# Fitting a helical minibinder to a bacterial four-helix bundle

The chemical problem on this bacterial four-helix bundle protein is a mixed surface: aromatic and aliphatic side chains lie among charged and polar ones. A binder has to cover the greasy parts without stranding the polar groups beside them.

Target: MKQQPYHKILAWQEANKFVIEVYRKTELFPKQEMFGITSQLRRAALSIPANIVEGRAKQSQKDFVRYLNIAEGSSKECAFFLEISHSLGFLDEKTYDFLEDIRTRADFLLRKYKQSITSPE

Starting binder: DDESSDDEEEERRFAAEFRSFYRRLFDAAVRSFRRLVVLERRAEARGGSPRARRLLRRALRGARDEIRMLAVMLRAASREARRLRRRSS

Backbone model:
Amino acid sequence: MKQQPYHKILAWQEANKFVIEVYRKTELFPKQEMFGITSQLRRAALSIPANIVEGRAKQSQKDFVRYLNIAEGSSKECAFFLEISHSLGFLDEKTYDFLEDIRTRADFLLRKYKQSITSPE
Amino acid sequence: DDESSDDEEEERRFAAEFRSFYRRLFDAAVRSFRRLVVLERRAEARGGSPRARRLLRRALRGARDEIRMLAVMLRAASREARRLRRRSS
Repeated sequence: MKQQPYHKILAWQEANKFVIEVYRKTELFPKQEMFGITSQLRRAALSIPANIVEGRAKQSQKDFVRYLNIAEGSSKECAFFLEISHSLGFLDEKTYDFLEDIRTRADFLLRKYKQSITSPE
Repeated sequence: DDESSDDEEEERRFAAEFRSFYRRLFDAAVRSFRRLVVLERRAEARGGSPRARRLLRRALRGARDEIRMLAVMLRAASREARRLRRRSS
């Protein structure tokens, strides 16, 4: 009865915002990266909110937490690809900081969400 | 209660917007995948190098993964949109 809709979960909201902005900002990446770093960053970003949604469909709390751990790992993967994209000049400093701010906020909210499930006081 | 009704309408609008967004991305990813399939077929027909064929297969796997995750998001948005319609009737 009491499970919130996925779109009300703050971690999901911020992760979804991150996905939207990753797709927008990677449209400017060189076309030869379409199947390289662009694809990898987009996949990693999608994995964050997708695993929140899929994990909520699981019957056991242990399985749910496993999916949230996957989402956290994907957030770290995004940090790696954002850093590389910035180093290669595909993202200027302003855009890198913008995306990283969203990513780190989503990551923080995801950790708090996982804590609320494993330690519900 | 007017505030409760406004919240439900806003939720429905929000869900519909996200369904639309992920539908557009899904359709674009499918188109991109189809282009990769064509490129892979051409490389095979021309006897392309093993390295080029490995890169194309890797790109195909990546495109497939993207489509799968977009489908998860699209299905979730669609289920929520249906849930909100039933609640309002």

Every structure and outcome here comes from computer modelling and is untested in the lab. The binder meets the target with two helices, and each design is made from, and compared with, the best design so far.

## The second helix and its neighbours

The first design changes binder Ala77 to Gly, where the backbone hydrogen-bonds to target Tyr6. Predicted binding is unchanged, and the starting design stays. The bond persists, as suits an interaction that needs no side chain.

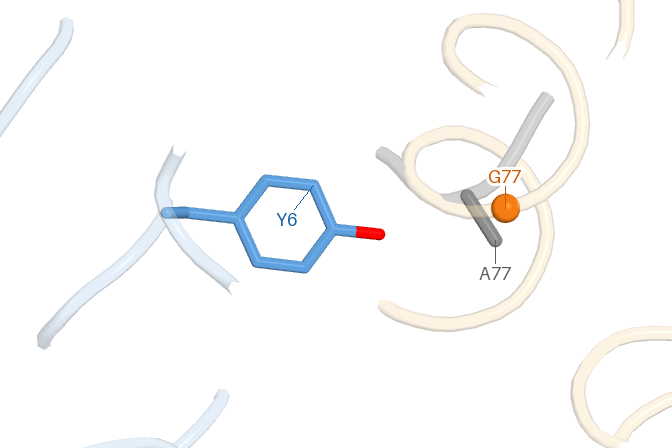
Ala77 to Gly beside target Tyr6, with the old side chain gray, the new one orange and target residues blue. The close-ups each come from a single predicted structure, whose polar contacts are dashed; only those that persist from model to model count as bonds in the text.

Next is Met69 to Leu, at a position lying against target Arg43, Leu46 and Ser47. This is a predicted gain and becomes the best design so far. Leucine touches the same residues, so contacts alone don't explain it. Perhaps the less flexible side chain gives up less freedom on binding.

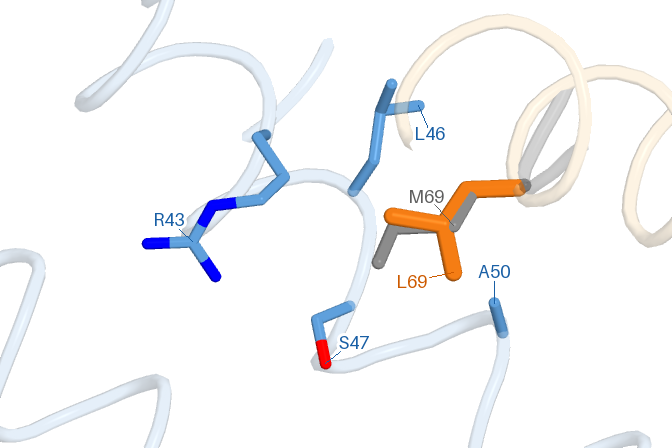
Met69 to Leu with target Arg43, Leu46, Ser47 and Ala50.

## The aromatic face and the polar rim

One design combines Phe18 to Trp, Tyr22 to His and Glu80 to His. Phe18 rests against target Tyr6 and Trp12, Tyr22 hydrogen-bonds to Asn16 and covers Val19, and Glu80 hydrogen-bonds to His7. A large loss is predicted. The model cannot place this binder reliably, so the cause remains open.

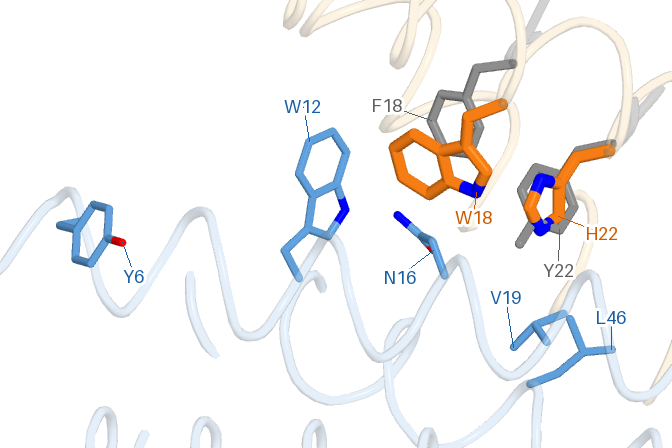
Phe18 to Trp and Tyr22 to His with target Tyr6, Trp12, Asn16, Val19 and Leu46.

Glu11 to Asp, Arg68 to Glu and Leu69 to Ile alter salt bridges to target Lys8 and Glu54, and the contact around Leu46. Together they are expected to hurt. Asp11 keeps its bridge, but Glu68 has no lasting partner and Ile69 reaches only Leu46. Like charges near Glu54, or isoleucine's different branching, could be responsible.

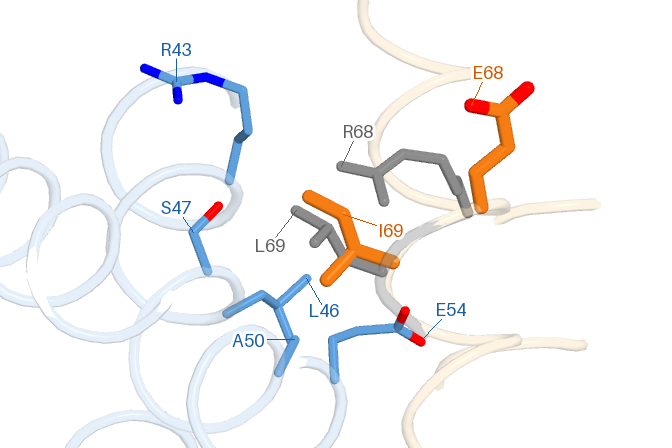
Leu69 to Ile and Arg68 to Glu with target Arg43, Leu46, Ser47, Ala50 and Glu54.

Then come Leu25 to His, Ala59 to Tyr and Glu66 to Arg. Leu25 touches target Tyr23, Ala59 touches Phe35, and Glu66 hydrogen-bonds to Tyr23. The prediction stays level, so none is kept. The binder shifts, with His25 and Tyr59 retaining their partners while Arg66 bonds to Ser39 and lies along Arg43 and Leu46. New contacts may offset lost ones.

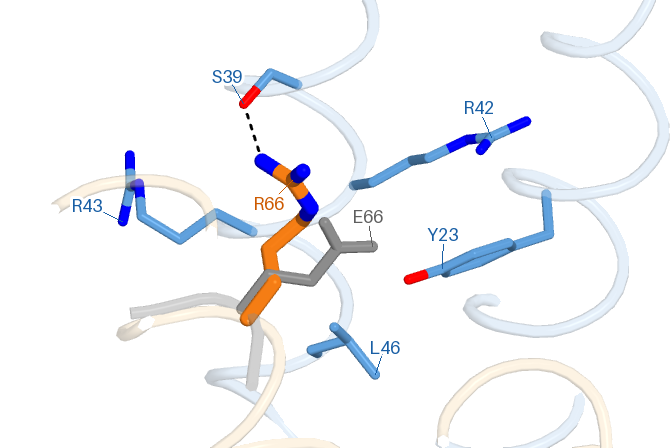
Glu66 to Arg with target Tyr23, Ser39, Arg42, Arg43 and Leu46.

Tyr22 to Gln, on its own, replaces the side chain spanning target Asn16 and Val19. It is predicted to weaken binding sharply. Gln22 holds neither partner, and binder Phe18 leaves target Tyr6. Glutamine can hydrogen-bond, but it probably lacks the reach and flat surface that let tyrosine serve a polar and a greasy neighbour at once.

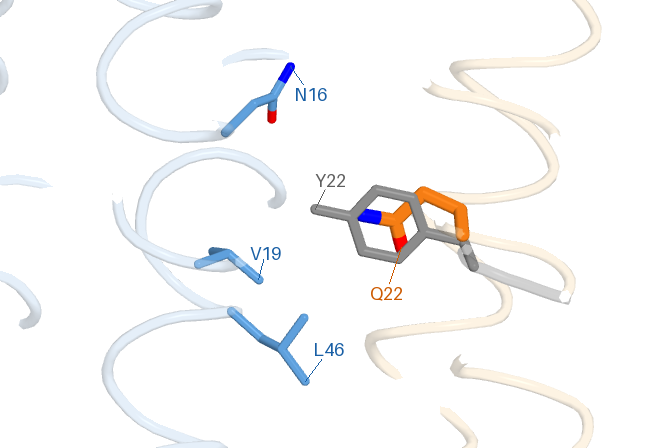
Tyr22 to Gln with target Asn16, Val19 and Leu46.

Glu11 to Ile, Glu66 to Leu and Ala76 to Gly involve the links to target Lys8 and Tyr23, plus an alanine that touches Val53 and Tyr6, bonding to the latter through its backbone. The result is expected to be a much weaker binder. In a shifted pose, Ile11 meets target Ile9, while Leu66 and Gly76 only graze the surface. Lost polar pairings and glycine's poor helix stability may both contribute.

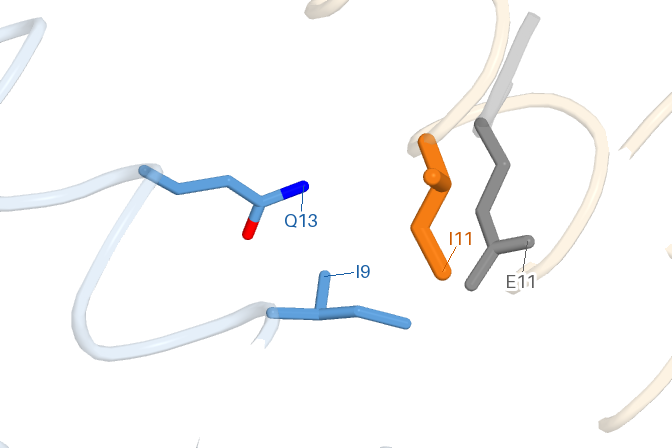
Glu11 to Ile with target Ile9 and Gln13, the old binder overlaid on the new pose.

## Along the second helix

Tyr22 to Gln returns alongside Asp65 to Tyr and Ala76 to Leu. Besides the Asn16 and Val19 contacts, this affects those with target Arg43, Tyr6 and Val53. The predicted loss is severe, and no dependable pose emerges. Gln22 could account for that alone, so little can be said about the other two.

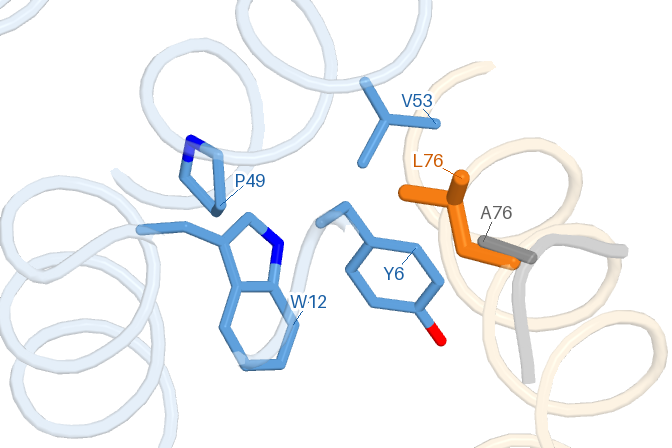
Ala76 to Leu with target Tyr6, Trp12, Pro49 and Val53, the variant overlaid on the earlier pose.

Leu69 to Tyr and Leu70 to Tyr change two neighbours of target Leu46, while Arg83 to Met changes a residue that skims Pro5 and His7. These are expected to hurt badly. The binder's placement becomes uncertain, possibly because two rings crowd a space that suits leucines.

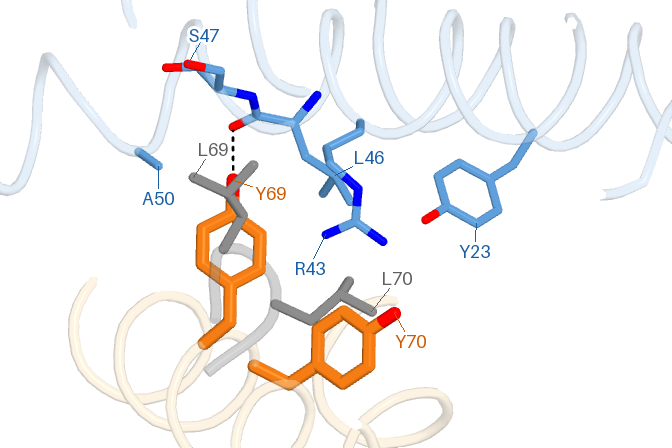
Leu69 to Tyr and Leu70 to Tyr with target Tyr23, Arg43, Leu46, Ser47 and Ala50.

Asp65 to Pro replaces an acid lying against target Arg43. No real change is predicted, and it is not adopted. Proline keeps that contact, suggesting that the charge matters little, though its tendency to disrupt helices leaves no clear penalty here.

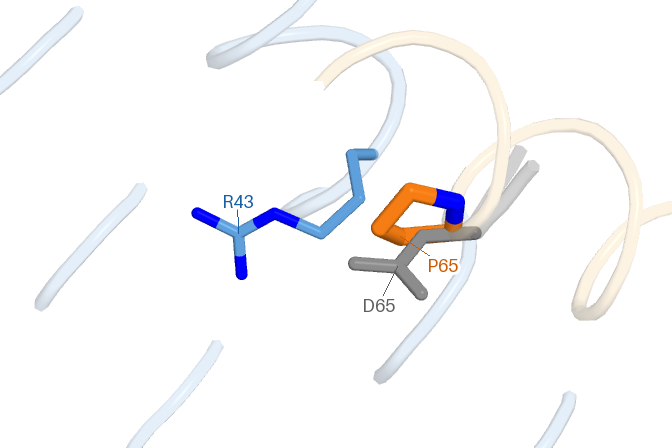
Asp65 to Pro beside target Arg43.

Arg83 to Asn shortens the side chain brushing target Pro5 and His7. Predicted binding again holds steady, and Arg83 stays. Asparagine makes no lasting contact, so this peripheral touch seems dispensable.

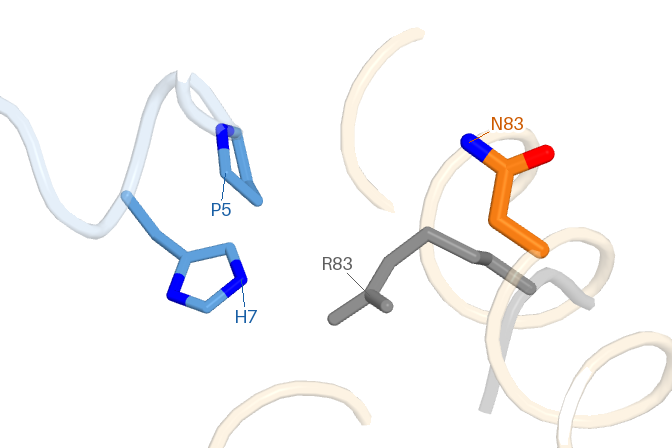
Arg83 to Asn with target Pro5 and His7.

Glu66 to Phe, Arg68 to Lys and Ala77 to Gly change the partners of target Tyr23, Glu54 and Tyr6. The combination is predicted to weaken binding greatly. Phe66 lies against Arg42, Arg43 and Leu46, but all three polar links disappear. Gly77 was tolerated alone, which points toward the other two. Even with its positive charge, lysine does not keep arginine's bridge here.

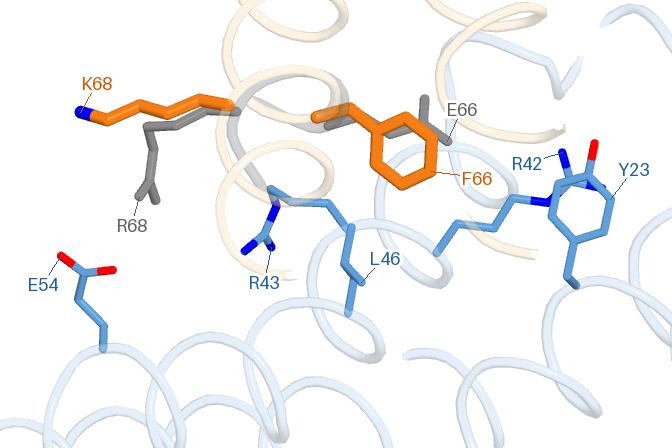
Glu66 to Phe and Arg68 to Lys with target Tyr23, Arg42, Arg43, Leu46 and Glu54.

## Where both helices meet the target

Tyr22 to Leu, Arg68 to Gln and Leu70 to Gln replace residues contacting target Asn16 and Val19, Glu54, and Leu46, respectively. A far weaker binder is expected. The pose moves, Gln68 finds no stable partner, and Leu22 and Gln70 make only glancing contact. Losing both a hydrogen bond and a salt bridge plausibly contributes, as may putting an amide beside greasy Leu46.

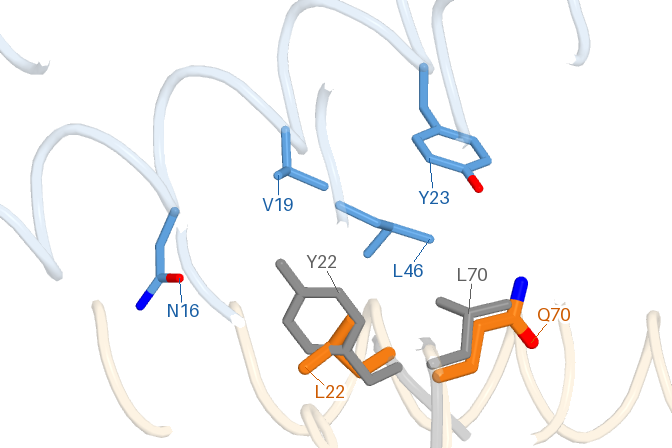
Tyr22 to Leu and Leu70 to Gln with target Asn16, Val19, Tyr23 and Leu46.

Asp65 to Glu, Glu66 to Ser and Glu80 to Asp alter the acids facing target Arg43, Tyr23 and His7. The prediction is essentially flat, so they are left behind. Glu65 stays on Arg43, Ser66 hardly reaches the target, and Asp80 sits against Tyr6. The hydrogen bonds to Tyr23 and His7 both vanish, so neither appears essential.

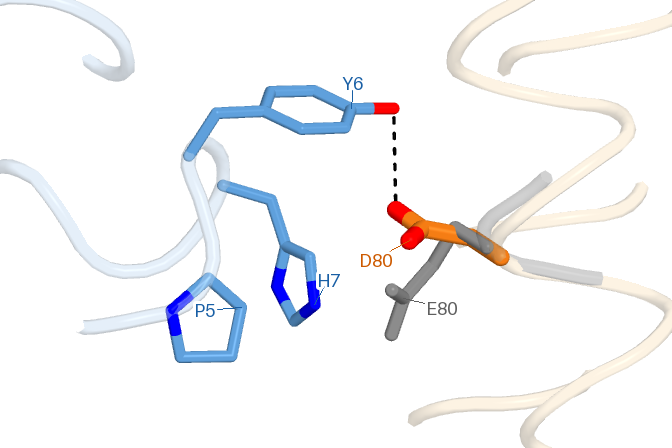
Glu80 to Asp with target Pro5, Tyr6 and His7.

Another design joins Glu11 to Asp, Glu17 to Tyr and Leu70 to Ile. Glu11 pairs with target Lys8, Glu17 has no regular partner, and Leu70 touches Leu46. This is expected to help, and all three carry forward. Asp11 keeps the bridge and adds His7, Tyr17 brushes Arg24, and Ile70 stays on Leu46. Slightly wider coverage may be the reason, but no substitution is isolated.

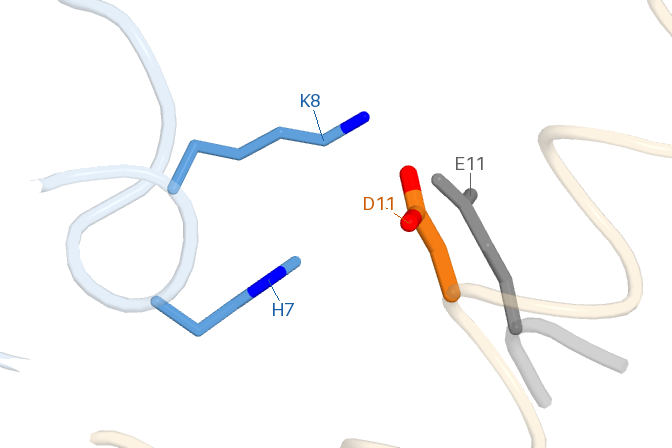
Glu11 to Asp with target His7 and Lys8.

On that background come Leu25 to Ala, Ala59 to Trp and Met73 to Leu. Leu25 touches target Tyr23, Ala59 touches Phe35, and Met73 meets Trp12, Pro49 and Ala50. The set is predicted to strengthen binding and is kept. Ala25 nearly lets go of Tyr23, Trp59 lies against Phe35, and Leu73 trades Trp12 for Leu46. Binder Tyr17 now covers Ile20 and hydrogen-bonds to Arg24. The helices may seat better overall, though the credit cannot be divided.

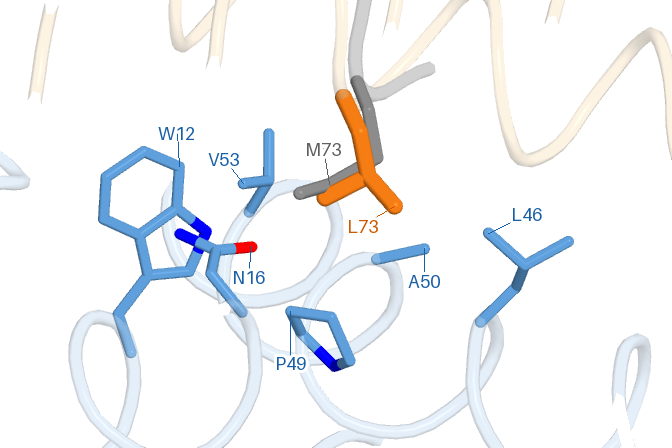
Met73 to Leu with target Trp12, Asn16, Leu46, Pro49, Ala50 and Val53.

## What the target asks of a binder

That last design is the best overall, with a confidently modelled interface and a large predicted gain over the start.

Final binder: DDESSDDEEEDRRFAAYFRSFYRRAFDAAVRSFRRLVVLERRAEARGGSPRARRLLRRWLRGARDEIRLIAVLLRAASREARRLRRRSS

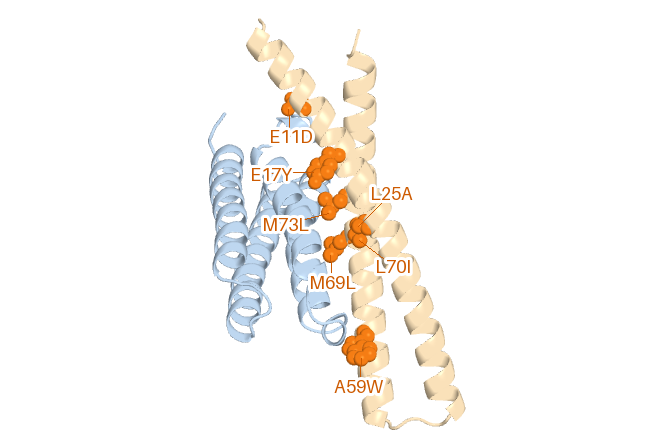
The final complex, with the target pale blue, the binder pale orange and side chains that differ from the start as orange spheres.

The predictions favor an aromatic first helix. Binder Tyr22, spanning target Asn16 and Val19, has the clearest support, since every design replacing it suffers a large predicted loss. Phe18 and Phe21 cover the area around target Ile20, with Tyr17 extending toward Arg24.

On the second helix, they favor medium-sized aliphatic side chains around target Leu46: Leu69, Ile70 and Leu73, of which only Leu69 shows a predicted gain by itself. Val72 and Ala76 cover target Val53, Arg68 pairs with Glu54, and Trp59 meets Phe35. Support for Arg68, Ala76 and Trp59 comes only from combined substitutions.

Binder positions 65, 77 and 83 look tolerant. The predictions argue most firmly against replacing Tyr22, and more tentatively against breaking the Glu54 bridge, placing tyrosines at both 69 and 70, or trading several polar pairings for greasy contact.